Interviewer: What is the target?

Designer: Dihydrofolate reductase, the enzyme that reduces dihydrofolate to tetrahydrofolate.

Interviewer: Its sequence is: MIRFIWAQDANGLIGSKGKVPWYNRDDLNYFKNQTTGGIVVMGSRTWFSLGCKPLKNRHNIILTTQDDIKGYDHEDVYIAHTPQEVIEVYENSSLDLWIIGGAMTYKTFEPWCEEAVVSTVEGEYEGDTYYKGLENKLTEENVVVTMKGDGFTVKHYKVK

The starting minibinder, 63 residues long, is: SEAAAMRRDLHRIAPEDDEDTRAAIDRLFDEYEDGVRNGTDPPSEAAVHNSAEMLRMVLLGDN

Here is the predicted structure of the unmutated complex.
């Protein structure tokens, strides 16, 4: 299955100056538990925010126009230049595909998104990065899973 | 400080020969400390804490 996953504040903010402006340990655990063992896809800015290190126990795909990128020489790291290349890798696997950001990467994969896993943390934060591309699908009637935690709620939405 | 303690804990966890990870740890905390010291707009303490825990749990594999 092809899924999006992100965390946001009450207003849909996902980032500030390349960082997440809140801290919630259980939300980070949820992200790790959902994506471990799968394929994760990210843009180059998200890769740089990870310090050019792959997410452990996952197959990491960096969607970029560059042929060489810092930290690429790892066996679990792959470069893709088009979303079609990523979909081809996914179709030739038995693994779930997780789109993990940033905002432009979510936008690129919208035609293929089957489910969205959205964590909403309590509060309103100051920041500069939002993703609003699935607003008409992120509705109560499309919720298939709700998990409530301390200071946050995760909802899984059926998109297709 | 709490930031200094988080930096030390991450360096203790990181593999000794993983210089890229150790540099990423230092860059995170240097950015915060430089912003605080110079009166520039640093990331919040919560943002630094989130990034540090991401390094610890998600990148390094420790609980």
């Amino acid at each position: 299955m092809i899924r999006f996953i992100w965390a946001q504040d009450a207003n849909g903010l996902i980032g500030s100056k390349g960082k997440v402006p809140w801290y919630n340990r259980d939300d980070l655990n949820y992200f790790k538990n959902q994506t471990t063992g799968g394929i994760v896809v990210m843009g180059s800015r998200t890769w740089f925010s990870l310090g050019c290190k792959p997410l452990k126990n996952r197959h990491n795909i960096i969607l970029t126009t560059q042929d060489d990128i810092k930290g690429y020489d790892h066996e679990d790291v792959y470069i893709a230049h088009t979303p079609q290349e990523v979909i081809e890798v996914y179709e030739n696997s038995s693994l779930d595909l997780w789109i993990i950001g940033g905002a432009m990467t979510y936008k690129t994969f919208e035609p293929w998104c089957e489910e969205a896993v959205v964590s909403t943390v309590e509060g309103e934060y100051e920041g500069d990065t939002y993703y609003k591309g699935l607003e008409n699908k992120l509705t109560e009637e499309n919720v298939v899973v709700t998990m409530k935690g301390d200071g946050f709620t995760v909802k899984h939405y059926k998109v297709k | 400080s709490e930031a200094a303690a988080m930096r030390r804990d991450l360096h203790r966890i990181a593999p000794e020969d993983d210089e890229d990870t150790r540099a990423a740890i230092d860059r995170l905390f240097d950015e915060y400390e430089d912003g605080v010291r110079n009166g520039t707009d640093p990331p919040s303490e919560a943002a630094v804490h989130n990034s540090a825990e991401m390094l610890r749990m998600v990148l390094l594999g420790d609980n």

Where does it sit?

Designer: Mainly, its third helix lies along the target's Val20 to Tyr23 loop and the helix carrying Arg25 and Leu28. Nearby, acidic binder residues pair with the target's Lys17, Lys19 and Lys53. Every structure and binding effect here is computed, not measured.

Interviewer: Take glutamine in place of Ser51 and arginine in place of Met57, in the binder's third helix. The originals graze the target's Lys19 and Lys32, respectively. How would engagement change?

Designer: It is predicted to weaken sharply, with no reliable pose. Arginine may be repelled by the target's Arg25 and Lys32, but either substitution could be responsible.

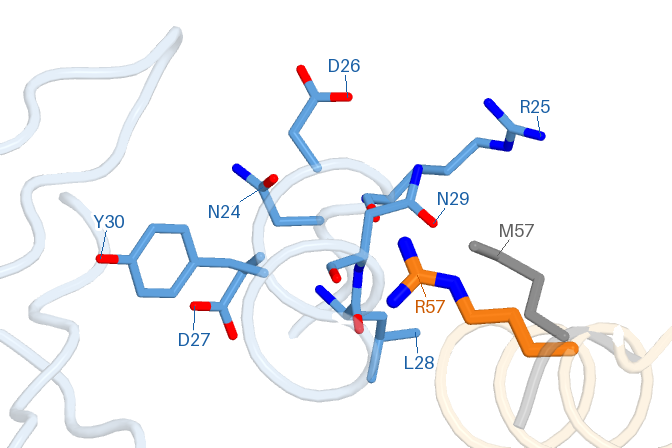
Arginine in place of Met57, overlaid on the earlier pose near the target's Asn24 to Tyr30, with old side chains gray, new ones orange and target residues blue. Throughout, dashed lines are the polar contacts of just the one model drawn; some don't hold up in repeat predictions, and the text doesn't count them.

Interviewer: In the same helix, consider valine in place of Ala47, leucine in place of Val58 and isoleucine in place of Leu59. Ala47 rests on the target's Pro21, Val58 brushes its Leu55 and Lys56, and Leu59 brushes Lys56. Is the effect on affinity positive, negative or null?

Designer: Negative, by prediction, and the pose becomes uncertain. Valine and isoleucine branch close to the backbone, which may suit this helix poorly.

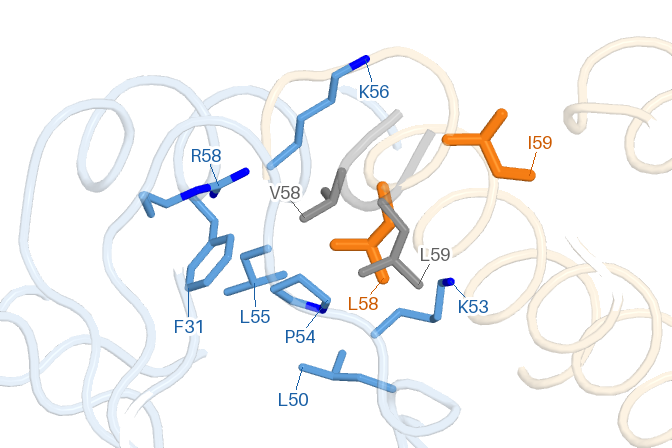
Leucine in place of Val58 and isoleucine in place of Leu59, overlaid on the earlier pose near the target's Leu55 and Lys56.

Interviewer: How would histidine in place of Asn50, which lies against the target's Val20 and Tyr23, change the interaction?

Designer: It is expected to strengthen it, so this mutant becomes the incumbent, the design to beat. His50 keeps both contacts, reaches the target's Leu28 and hydrogen-bonds to its Trp22 backbone. The ring probably helps by combining a packing surface with a polar nitrogen.

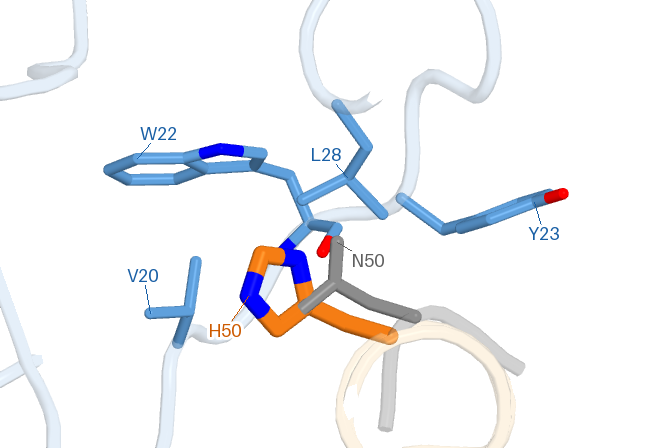
Histidine in place of Asn50, with the target's Val20, Trp22, Tyr23 and Leu28.

Interviewer: Where that helix ends, Leu60 and Gly61 skim the target's Lys56, and Gly61 also its Asn57. What does alanine in place of each do to engagement?

Designer: It weakens in the model, and no clear pose emerges. Such faint contacts explain little, though glycine may let the chain turn here.

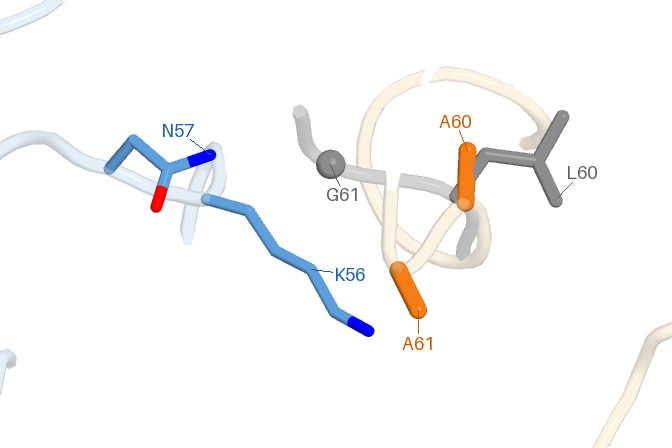
Alanine in place of Leu60 and Gly61, overlaid on the earlier pose by the target's Lys56 and Asn57.

Interviewer: Consider alanine in place of the loop's Pro43, which leans on the target's Lys19, and serine in place of Ala47, which meets its Pro21. What is the effect on affinity?

Designer: The predicted effect is negative. Ser47 keeps Pro21 and hydrogen-bonds to the target's Val20 backbone, and binder Met57 gains the target's Phe31, but Ala43 has no lasting contact. Losing proline's packing and rigidity may outweigh the gains.

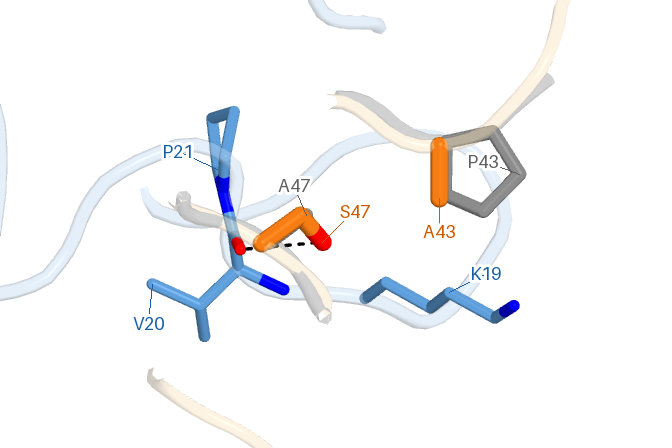
Serine in place of Ala47 and alanine in place of Pro43, with the target's Lys19, Val20 and Pro21.

Interviewer: Now proline in place of Ala24 and lysine in place of Glu31, in the second helix, plus alanine in place of Gly61. Ala24 grazes the target's Gly51, Glu31 forms a salt bridge with its Lys19, and Gly61 skims its Lys56 and Asn57. How would the interaction respond?

Designer: It would weaken greatly, the model suggests, leaving no trustworthy pose. Proline disrupts helices, and lysine puts like charges together; either could suffice.

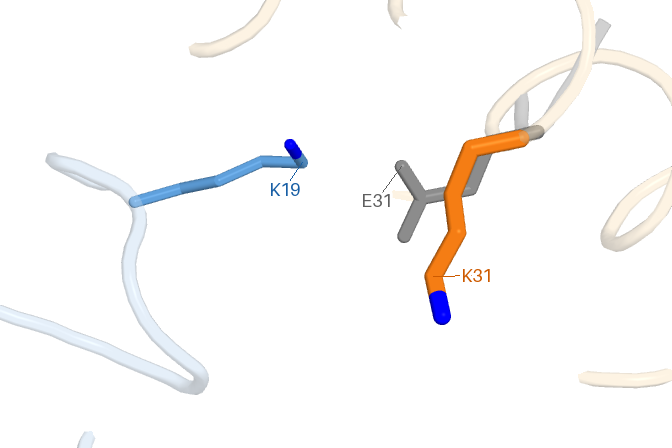
Lysine in place of Glu31, overlaid on the earlier pose beside the target's Lys19.

Interviewer: What of engagement with tyrosine in place of His49 and methionine in place of His50? Both histidines touch the target's Tyr23, and His50 also has its Val20, Leu28 and Trp22 contacts.

Designer: Predicted engagement weakens. Tyr49 keeps Tyr23, and Met50 lies along the target's Val20 and Trp22 to Asn24, but without Leu28 or the hydrogen bond. Binder Met54 also loses the target's Leu50. Despite gains elsewhere, the missing hydrogen bond is a plausible cost.

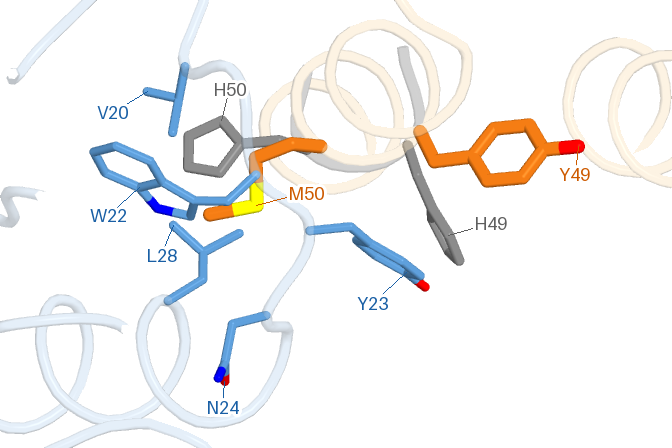
Methionine in place of His50 and tyrosine in place of His49, with the target's Val20, Trp22, Tyr23 and Leu28.

Interviewer: Take leucine in place of Ala24, beside the target's Gly51, and glutamate in place of Met54, which sits against its Leu28 and Leu50. Which way does affinity go?

Designer: Steeply down, by prediction, with no dependable pose. Burying a charge between leucines is probably costly, and the larger residue at 24 may add crowding.

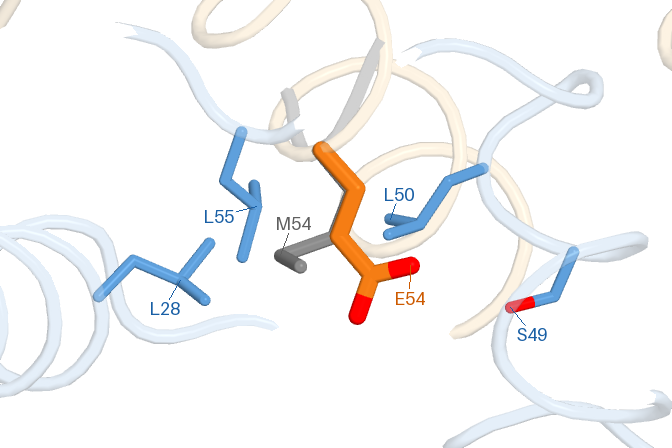
Glutamate in place of Met54, overlaid on the earlier pose near the target's Leu28 and Leu50.

Interviewer: Asp20, in the second helix, packs and forms a salt bridge with the target's Lys70. How would glutamate in its place change the interaction?

Designer: The model suggests it likely wouldn't, so the incumbent stays. Both contacts persist, presumably because a flexible lysine accommodates either length of acid.

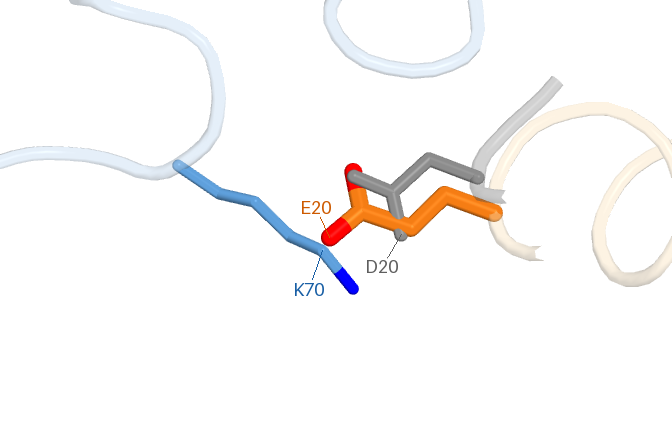
Glutamate in place of Asp20, with the target's Lys70.

Interviewer: Consider isoleucine in place of Glu31, glycine in place of Ala47 and alanine in place of Ser51. Glu31 pairs with the target's Lys19, Ser51 brushes that lysine, and Ala47 meets its Pro21. How does engagement fare?

Designer: It is computed to weaken severely, without a settled pose. Removing the acid that faces Lys19 is a likely cause, though it isn't isolated.

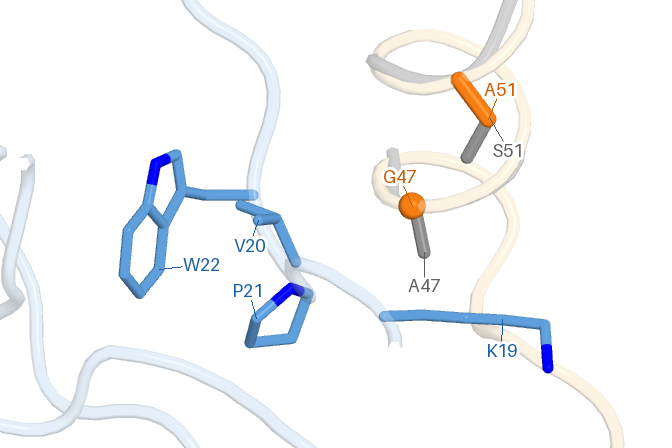
Glycine in place of Ala47 and alanine in place of Ser51, near the target's Lys19 to Trp22.

Interviewer: And the effect on affinity of phenylalanine in place of the binder's Leu28, just touching the target's Lys19, with isoleucine in place of His49, against its Tyr23?

Designer: Strongly negative in the prediction, with the placement unresolved. Phenylalanine may be too bulky, or isoleucine a poor partner for the tyrosine ring.

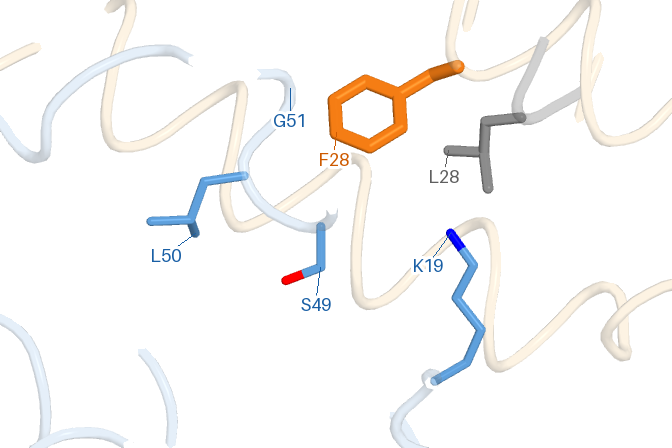
Phenylalanine in place of binder Leu28, near the target's Lys19 and Ser49 to Gly51.

Interviewer: Take glutamate in place of Arg27, glycine in place of Ala47 and tyrosine in place of the terminal Asn63. Only Ala47 has a steady contact, with the target's Pro21. How would the interaction change?

Designer: It is predicted to strengthen greatly, making this the incumbent. Tyr63 nestles among the target's Leu28, Phe31, Leu50 and Leu55, and makes a backbone hydrogen bond with its Arg58. Glu27 packs against the target's Phe48, while Gly47 only skims the Pro21 loop. Binder Asp20 and Thr21 gain hydrogen bonds to the target's Gly71 and Gly51 backbones, though the Lys70 salt bridge goes. An aromatic ring filling a hydrophobic patch is an appealing explanation, but this mutant alone can't assign credit.

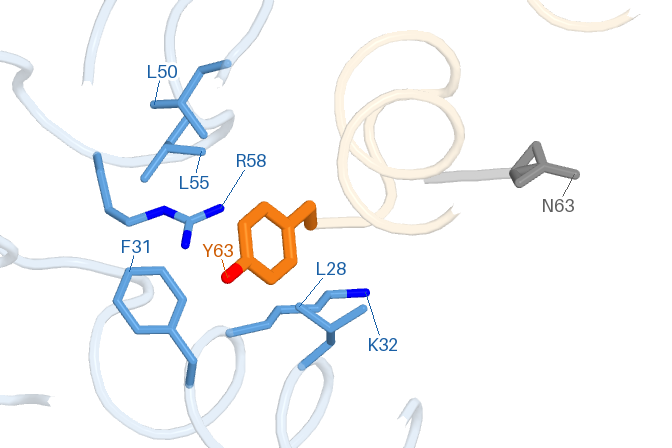
Tyrosine in place of Asn63, with the old binder overlaid on the new pose, among the target's Leu28, Phe31, Leu50, Leu55 and Arg58.

Interviewer: Ala24 now sits against the target's Phe48 and Gly51, and Asp62 makes a backbone hydrogen bond with its Lys32. What happens to engagement with glutamine in place of Ala24 and isoleucine in place of Asp62?

Designer: Modelled engagement falls a long way, and no convincing pose remains. Glutamine may not fit, or isoleucine may unsettle the tail carrying Tyr63.

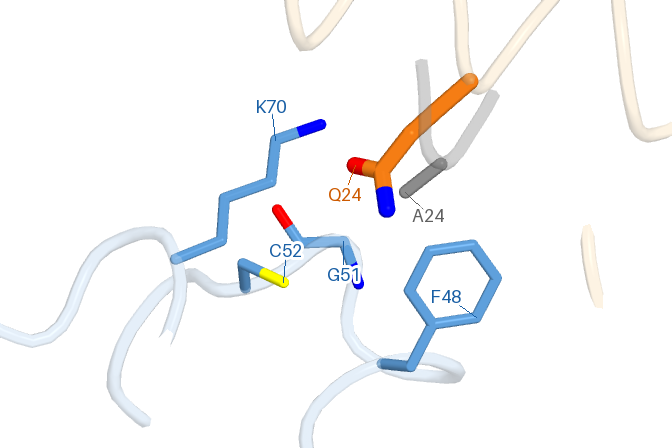
Glutamine in place of Ala24, near the target's Phe48, Gly51, Cys52 and Lys70.

Interviewer: What about serine in place of both Ala24, with those same contacts, and Asp18, a loop residue salt-bridged to the target's Lys53? Positive, negative or null?

Designer: Positive for predicted affinity, and both join the incumbent. Ser18 has no stable contact, but Ser24 keeps its packing and hydrogen-bonds to the target's Phe48 backbone. Binder Thr21 and Ala23 settle against the target's Gly51 and Phe48. Serine seems small enough to fit while adding a hydroxyl, though the substitutions aren't separated.

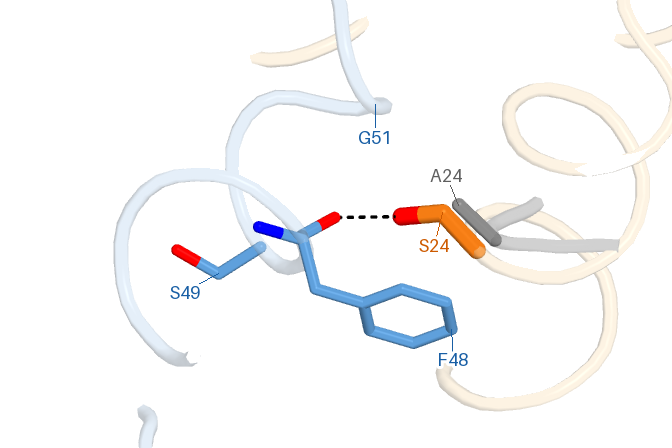
Serine in place of Ala24, with the target's Phe48, Ser49 and Gly51.

Interviewer: Consider glutamate in place of Asp20, which now packs on the target's Cys52, with leucine in place of Pro42, a loop residue lacking steady contact. How would the interaction change?

Designer: It should strengthen, according to the model, and both are carried forward. Glu20 touches the target's Cys52, Lys70 and Gly71, hydrogen-bonding to the Gly71 backbone. Leu42 merely brushes its Ser16, Lys17 and Glu126. Glutamate was neutral earlier, so either its reach matters in the altered interface or leucine contributes.

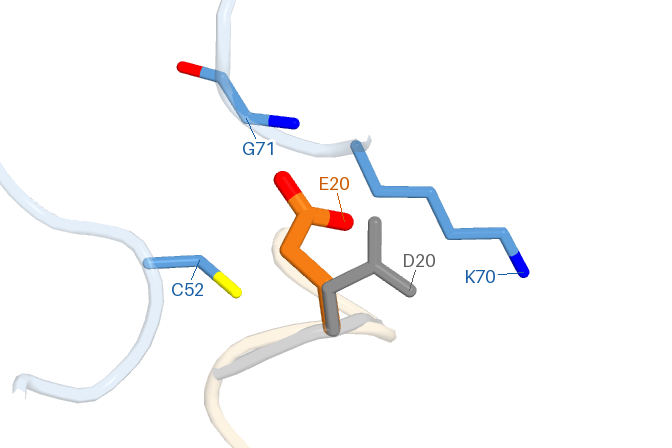
Glutamate in place of Asp20, with the target's Cys52, Lys70 and Gly71.

Interviewer: Take methionine in place of binder Leu28, leucine in place of Ala46 and glutamate in place of Gly47. These currently meet the target's Lys19, Trp22 and, lightly, Val20 to Trp22. How would engagement change?

Designer: It is predicted to weaken greatly. Leu46 adds the target's Pro21, and Glu47 packs along its Lys19 to Pro21 and hydrogen-bonds to its Ser16. But Met28 loses contact, and binder Ser44 and His50 lose hydrogen bonds to the target's Pro21 and Asn24 backbones. The added bulk may push the helix off that loop.

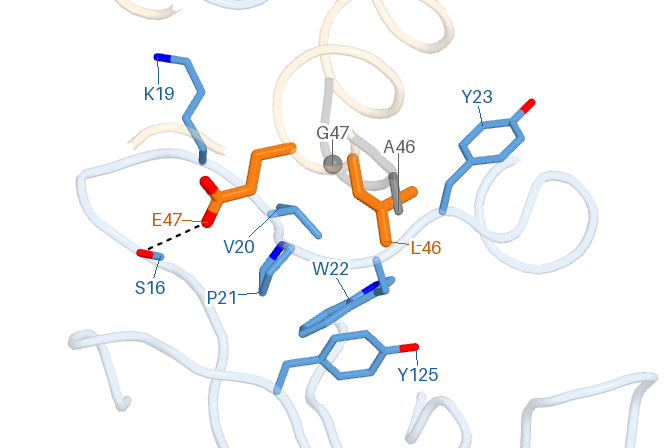
Glutamate in place of Gly47 and leucine in place of Ala46, with the target's Ser16 and Lys19 to Tyr23.

Interviewer: What is the effect on affinity of glutamate in place of Ala23, against the target's Phe48, and threonine in place of Leu42, grazing its Ser16, Lys17 and Glu126?

Designer: About null in the prediction, so neither is kept. Glu23 retains Phe48 and adds a salt bridge to the target's Lys70, while Thr42 still brushes Ser16 and Lys17. A bridge exposed to water may add little.

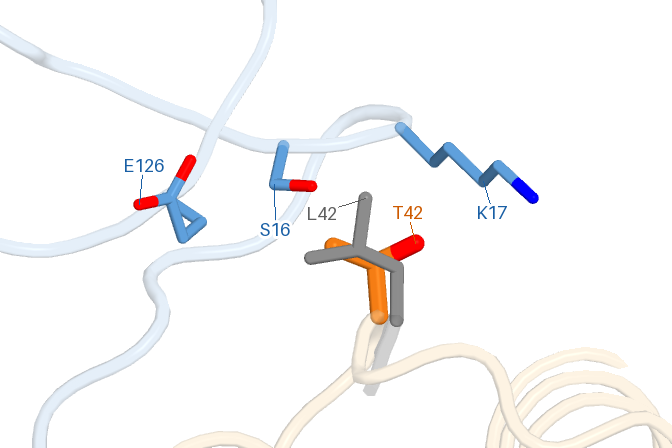
Threonine in place of Leu42, with the target's Ser16, Lys17 and Glu126.

Interviewer: How would asparagine in place of Tyr63 change the interaction? The tyrosine contacts the target's Leu28, Phe31, Leu55 and Arg58.

Designer: It would weaken it greatly, by prediction. Asn63 only grazes the target's Lys32, and even binder Thr21 loses its hydrogen bond to the target's Gly51. This lone reversal isolates the tyrosine, which probably anchors the wider interface.

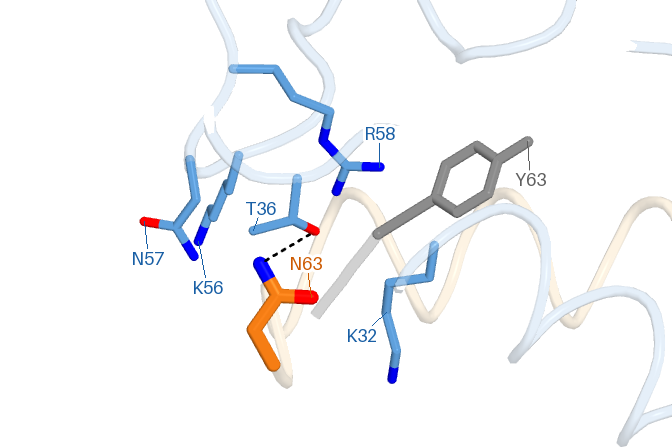
Asparagine in place of Tyr63, with the old binder overlaid on the new pose, near the target's Lys32, Lys56 and Arg58.

Interviewer: Which design is best overall?

Designer: The incumbent with Ser18, Glu20, Ser24, Glu27, Leu42, Gly47, His50 and Tyr63. It is predicted to bind far better than the start, with a confident interface.

Its sequence is: SEAAAMRRDLHRIAPEDSEETRASIDELFDEYEDGVRNGTDLPSEAGVHHSAEMLRMVLLGDY

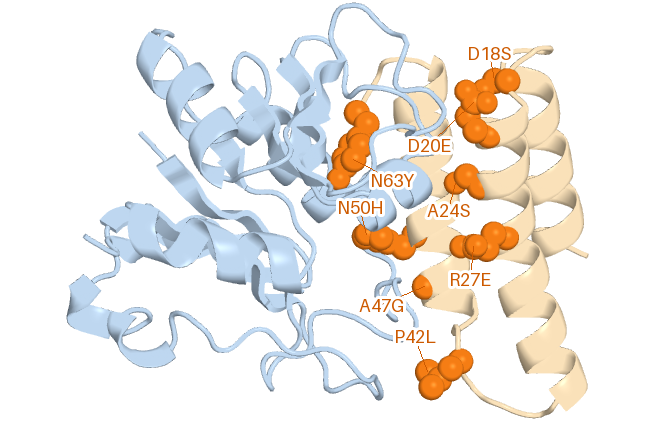
The final complex, with the target pale blue, the binder pale orange and side chains that differ from the start as orange spheres.

Interviewer: What does this target want from a binder?

Designer: The predictions most clearly favor two rings: tyrosine at binder position 63, against the target's Leu28, Phe31 and Leu55, and histidine at 50, packing and hydrogen-bonding along its Trp22 to Asn24. Less directly, they favor a hydrophobic residue at 54 between the target's Leu28 and Leu50, serine at 24 against its Phe48, and small residues at 46 and 47. Glutamates at 27, 31 and 53 pair with the target's Arg45, Lys19 and Arg25, while one at 20 reaches its Gly71 backbone.

They discourage bulk or proline at 24, charge at 54, removing the acid at 31 and crowding the target's Pro21 loop, although those warnings all come from combined substitutions.